Mutations in a minibinder against a GreA/GreB C-terminal domain protein

The target was a transcription elongation factor GreA/GreB C-terminal domain-containing protein from Alphaproteobacteria.

Target sequence: MERNVSKLSTFKLQPEILVGENEHRKLLVLALSGVGHTADAADDLLYELERARIRPDHALPPDTVRMGSTVRYRTEAGETRQVRLVYPGAADISQGAVSVLTPVGTALIGLRTGQSITWTTRDGRRSVLTILEVTDPSEPDPEFPSAA

Starting binder sequence: PNEDSYSEAETDRGFDEFVALFKEIRRAQPGLSDLEIMMRVGQRLSISMLRRLRNEFYDEGVAREFQEVIANREAQ

All structures and binding effects here were predicted by a model, so experiments might show something different.

1. The first step changed binder arginine 26 to lysine, and the predicted effect was neutral. In the binder's first helix, Arg26 had only grazed target Leu32, and lysine made no lasting contact. Exchanging two positive residues at the edge of the interface probably put little at stake. The starting design remained the parent sequence, the best design so far and the basis for the next mutation.

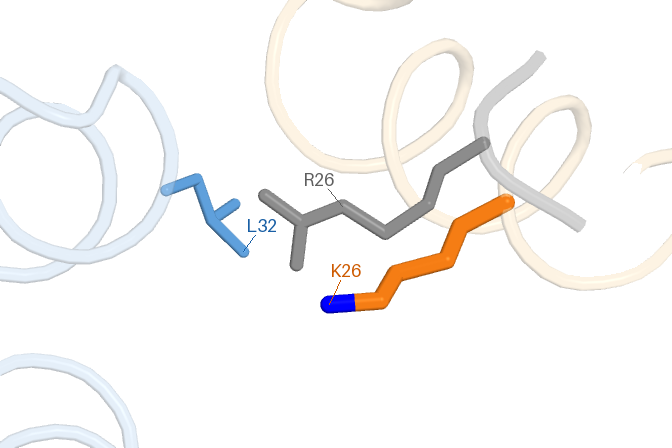
Binder arginine 26 to lysine beside target Leu32, with the old side chain in gray, the new one in orange and the target in blue. Only one of the repeated predictions is pictured each time, with dashes for its possible hydrogen bonds; the discussion ignores those that don't recur across predictions.

2. Mutating glutamate 56 to tyrosine, in the binder's third helix, gave a predicted loss. Glu56 had rested against target Lys26 and formed a salt bridge with it, whereas the variant could not be placed reliably. A bulky, uncharged ring may have been a poor substitute for a flexible acid beside that lysine.

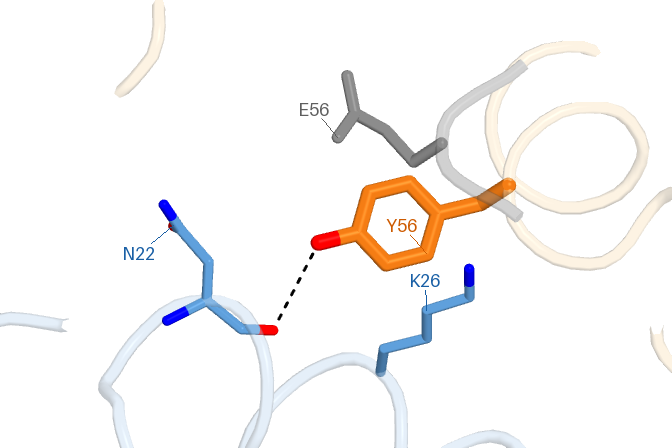
Binder glutamate 56 to tyrosine, with target Asn22 and Lys26.

3. With phenylalanine 57 to tryptophan, in the binder loop after the third helix, the modelled interface deteriorated. Phe57 had lain against target Lys26 and Val29. The larger ring may have been hard to accommodate, although the variant's placement was too uncertain to show this.

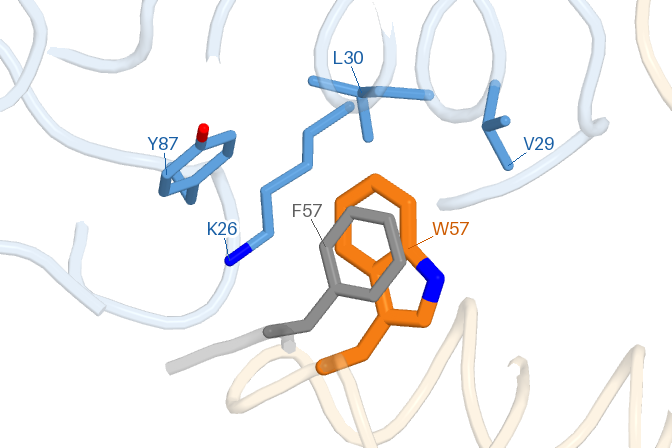
Binder phenylalanine 57 to tryptophan, with target Lys26, Val29, Leu30 and Tyr87.

4. Changing binder glutamate 56 to aspartate was predicted to be damaging. Aspartate kept the charge that had paired with target Lys26 but was one carbon shorter, and no dependable bound arrangement emerged. Negative charge alone was apparently not enough at this position.

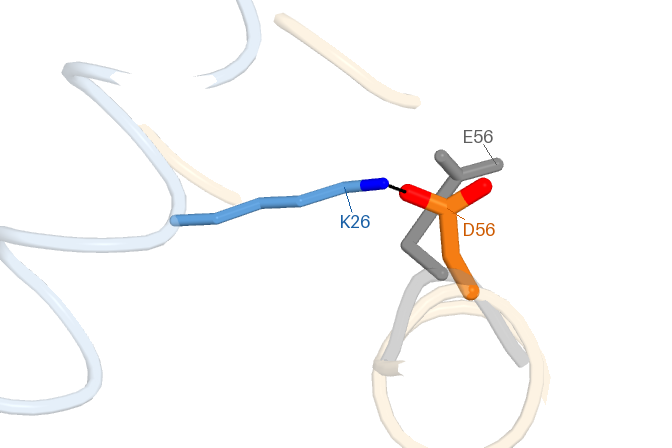
Binder glutamate 56 to aspartate, with target Lys26.

5. The predicted effect of aspartate 59 to tyrosine, in the binder loop, was negative. Asp59 had sat against target Gly89 and hydrogen bonded to the backbone of Gly89 and Ala90. The variant's position on the target was unresolved, but a small carboxylate plausibly suited this close approach to the backbone better than an aromatic ring.

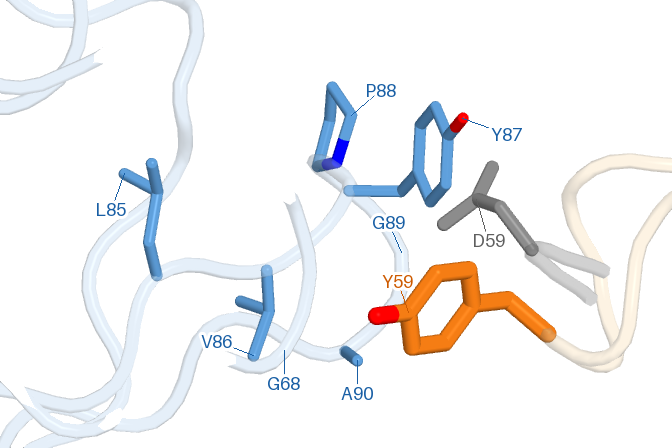
Binder aspartate 59 to tyrosine, overlaid on the parent's pose, with target residues including Tyr87, Pro88, Gly89 and Ala90.

6. Lysine 23 to glycine, in the binder's first helix, brought a predicted loss. Lys23 had formed a salt bridge with target Glu50, and the variant had no convincing fit. Glycine both removes the charge and tends to destabilize helices, so either could have contributed. The parent sequence was still the starting design.

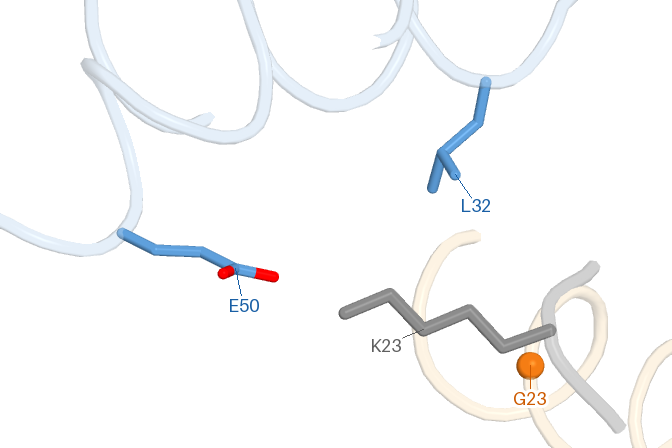
Binder lysine 23 to glycine, with target Leu32 and Glu50.

7. Aspartate 12 to glutamate, also in the first helix, was predicted to be tolerated. Binder Asp12 had leaned on target Arg25 and made a salt bridge with it. Glutamate kept the contact without the bridge, suggesting that this particular ion pair was dispensable while an acidic side chain remained there. The mutation was not carried forward.

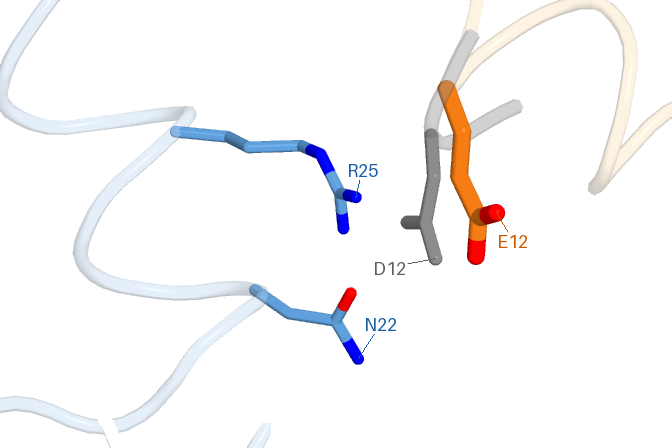
Binder aspartate 12 to glutamate, with target Asn22 and Arg25.

8. Mutating phenylalanine 57 to glutamine in the binder loop gave a large predicted gain. Where phenylalanine had pressed against target Lys26 and Val29, glutamine only brushed Val29. Its neighbors gained contacts, however: binder Tyr58 met target Lys26 and Tyr87, and binder Asp59 met target Leu30. A flexible polar residue may have let the loop settle more favorably. This variant became the parent sequence.

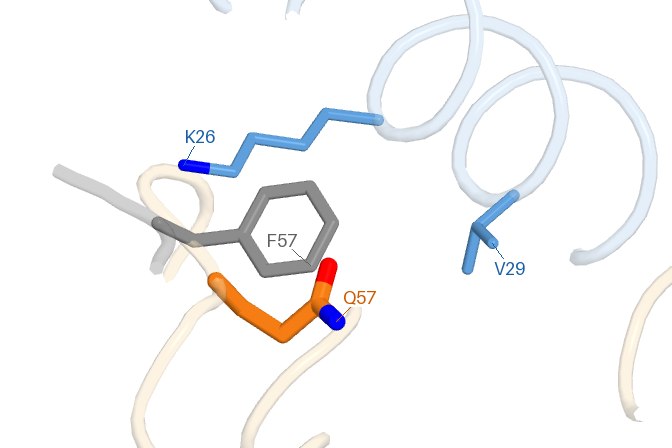
Binder phenylalanine 57 to glutamine, with target Lys26 and Val29.

9. On changing binder aspartate 12 to glycine, the modelled interface deteriorated sharply. The side chain that had touched and paired with target Arg25 was gone, and the complex could no longer be modelled with confidence. Lost contact, a looser first helix or both may have been responsible.

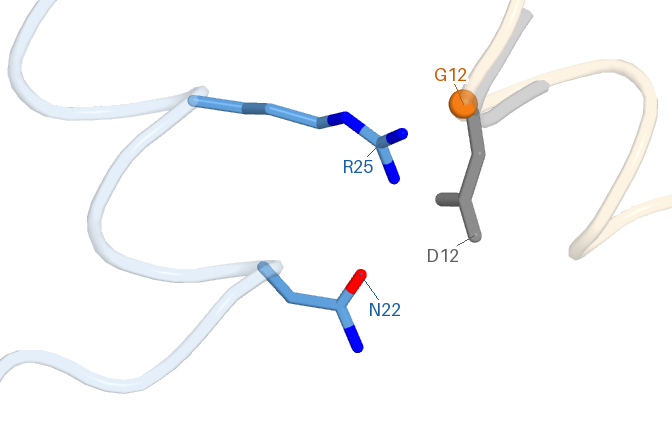
Binder aspartate 12 to glycine, with target Asn22 and Arg25.

10. For tyrosine 58 to aspartate, in the binder loop, the predicted effect was strongly positive. Tyr58 had rested on target Lys26 and Tyr87. Aspartate kept the Tyr87 contact and formed a salt bridge with Lys26, while binder Glu56 lost its own bridge to that lysine. Position 58 may have been the better place from which to meet the positive charge. The mutation joined Gln57 in the parent sequence.

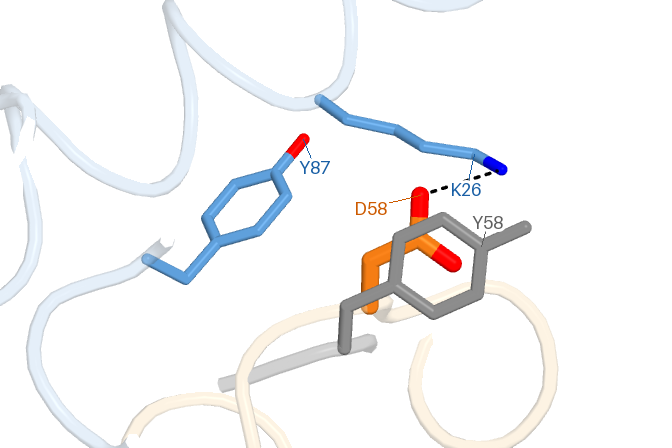
Binder tyrosine 58 to aspartate, with target Lys26 and Tyr87.

11. Binder aspartate 12 to glycine, made in this updated parent, produced a predicted loss. Asp12 had contacted target Arg25 and formed a salt bridge with it, while also lying near the like-charged target Glu21. Glycine offered only a hydrogen bond from its backbone to Arg25. That bond and any relief from repulsion apparently did not make up for the missing side chain.

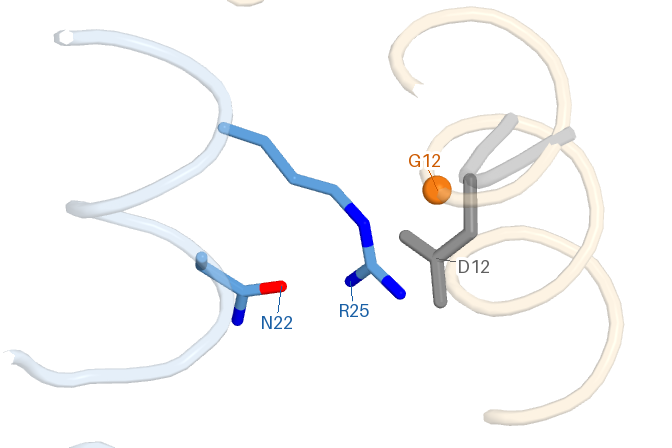
Binder aspartate 12 to glycine, with target Asn22 and Arg25.

12. Glutamate 65 to arginine, in the binder's fourth helix, was predicted to be advantageous. Both side chains lay against target Val35, but arginine added a hydrogen bond to the backbone of target Ser33. Elsewhere, binder Val62 gained contact with Ser33, and binder Lys23 lost contact with target Leu32. Arginine's reach and ability to donate hydrogen bonds probably suited the exposed backbone. The parent sequence now carried Gln57, Asp58 and Arg65.

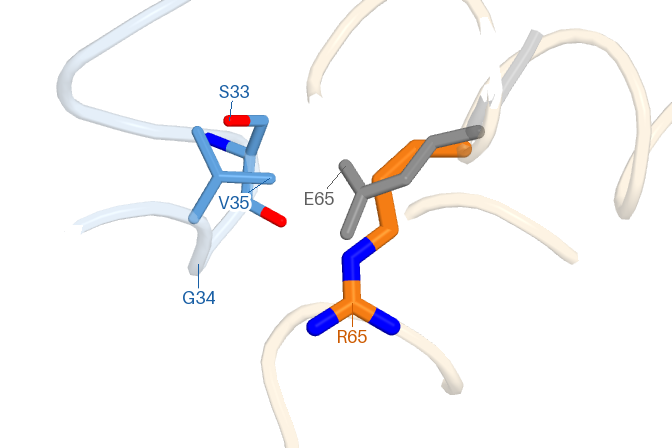
Binder glutamate 65 to arginine, with target Ser33, Gly34 and Val35.

13. In that background, binder aspartate 12 to glycine had a strongly negative predicted effect. Asp12 had again held target Arg25 through close contact and a salt bridge, and the variant lacked a trustworthy placement. The penalty thus varied in size but appeared in every parent tested.

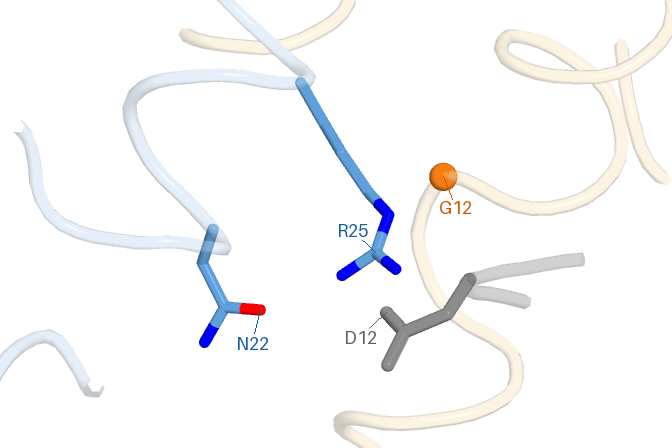
Binder aspartate 12 to glycine, overlaid on the parent's pose, with target Asn22 and Arg25.

14. Valine 19 to isoleucine, in the binder's first helix, left the modelled interface about as favorable as before. Val19 had nestled against target Leu28 and Leu32, and isoleucine reached Val29 as well. Valine seemed to cover this hydrophobic patch adequately already, and it stayed in the parent sequence.

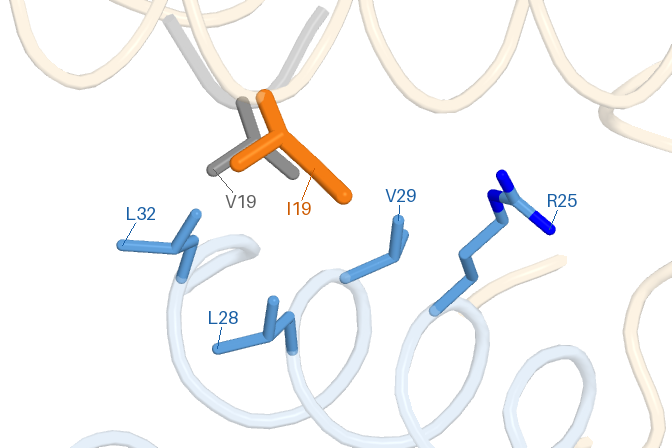
Binder valine 19 to isoleucine, with target Arg25, Leu28, Val29 and Leu32.

15. Changing binder glutamate 56 to tryptophan led to a large predicted loss. In this parent, Glu56 had hydrogen bonded to target Lys26 through its own backbone. Tryptophan scarcely reached the lysine, and binder Val62 lost contact with target Ser33. With no salt bridge left to lose at position 56, the result suggested that glutamate's size and shape helped position this part of the binder.

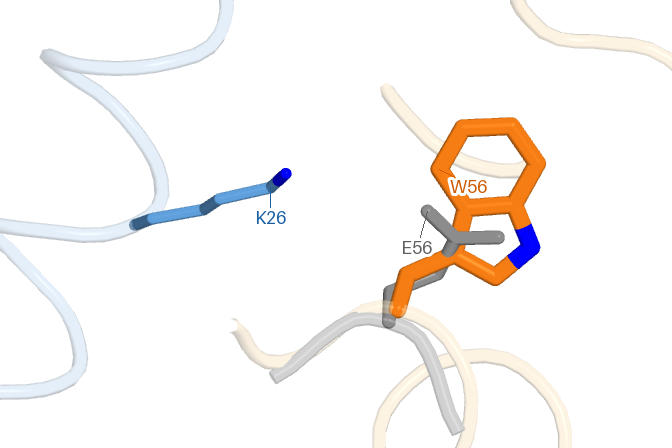
Binder glutamate 56 to tryptophan, with target Lys26.

16. Glutamine 57 to leucine, in the binder loop, was predicted to be damaging. Leucine made fuller contact with target Val29 than glutamine had, so the contacts alone did not explain the result. Taken with steps 3 and 8, it suggested that a polar side chain suited this loop position better than a hydrophobic one. Gln57 was retained.

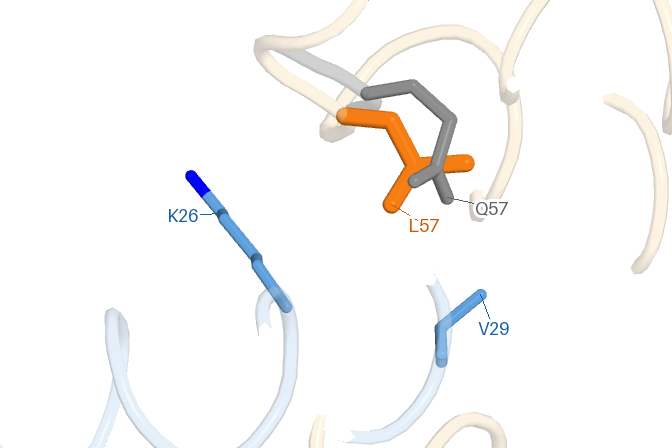
Binder glutamine 57 to leucine, with target Lys26 and Val29.

The best design overall came from step 12 and combined phenylalanine 57 to glutamine, tyrosine 58 to aspartate and glutamate 65 to arginine. It showed a large predicted gain over the start, and its interface was modelled with confidence.

Final binder sequence: PNEDSYSEAETDRGFDEFVALFKEIRRAQPGLSDLEIMMRVGQRLSISMLRRLRNEQDDEGVARRFQEVIANREAQ

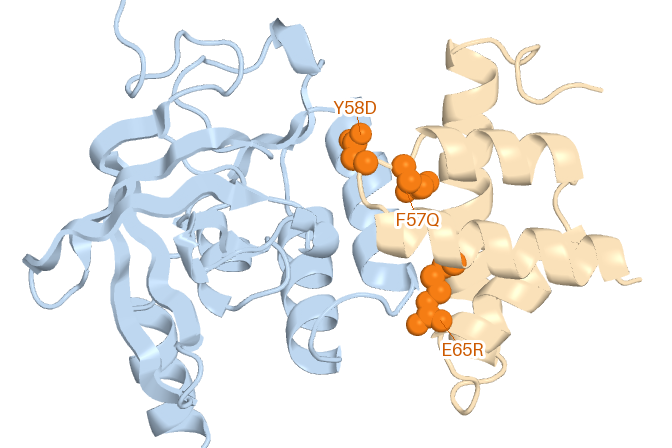
The whole final complex, with the target in pale blue, the binder in pale orange and the side chains that differ from the start as orange spheres.

Overall, the predictions favored a hydrophobic center bordered by well-placed charges. Binder Phe15, Phe18, Val19, Phe22, Val62 and Phe66 covered the target's helical patch of Leu28, Val29, Leu30 and Leu32. Of these binder positions, only 19 was varied, and it accepted valine or isoleucine. Around that center, binder Asp12 and Asp16 paired with target Arg25, binder Lys23 with target Glu50, and binder Asp58 with target Lys26.

The predictions also favored an acidic side chain of either length at binder position 12, glutamate specifically at 56 and polar glutamine at 57, with aspartate at 59 and arginine at 65 to hydrogen bond to the target's backbone. They argued against glycine at 12 or 23, aromatic rings at 56 through 59, the shorter acid at 56 and leucine at 57.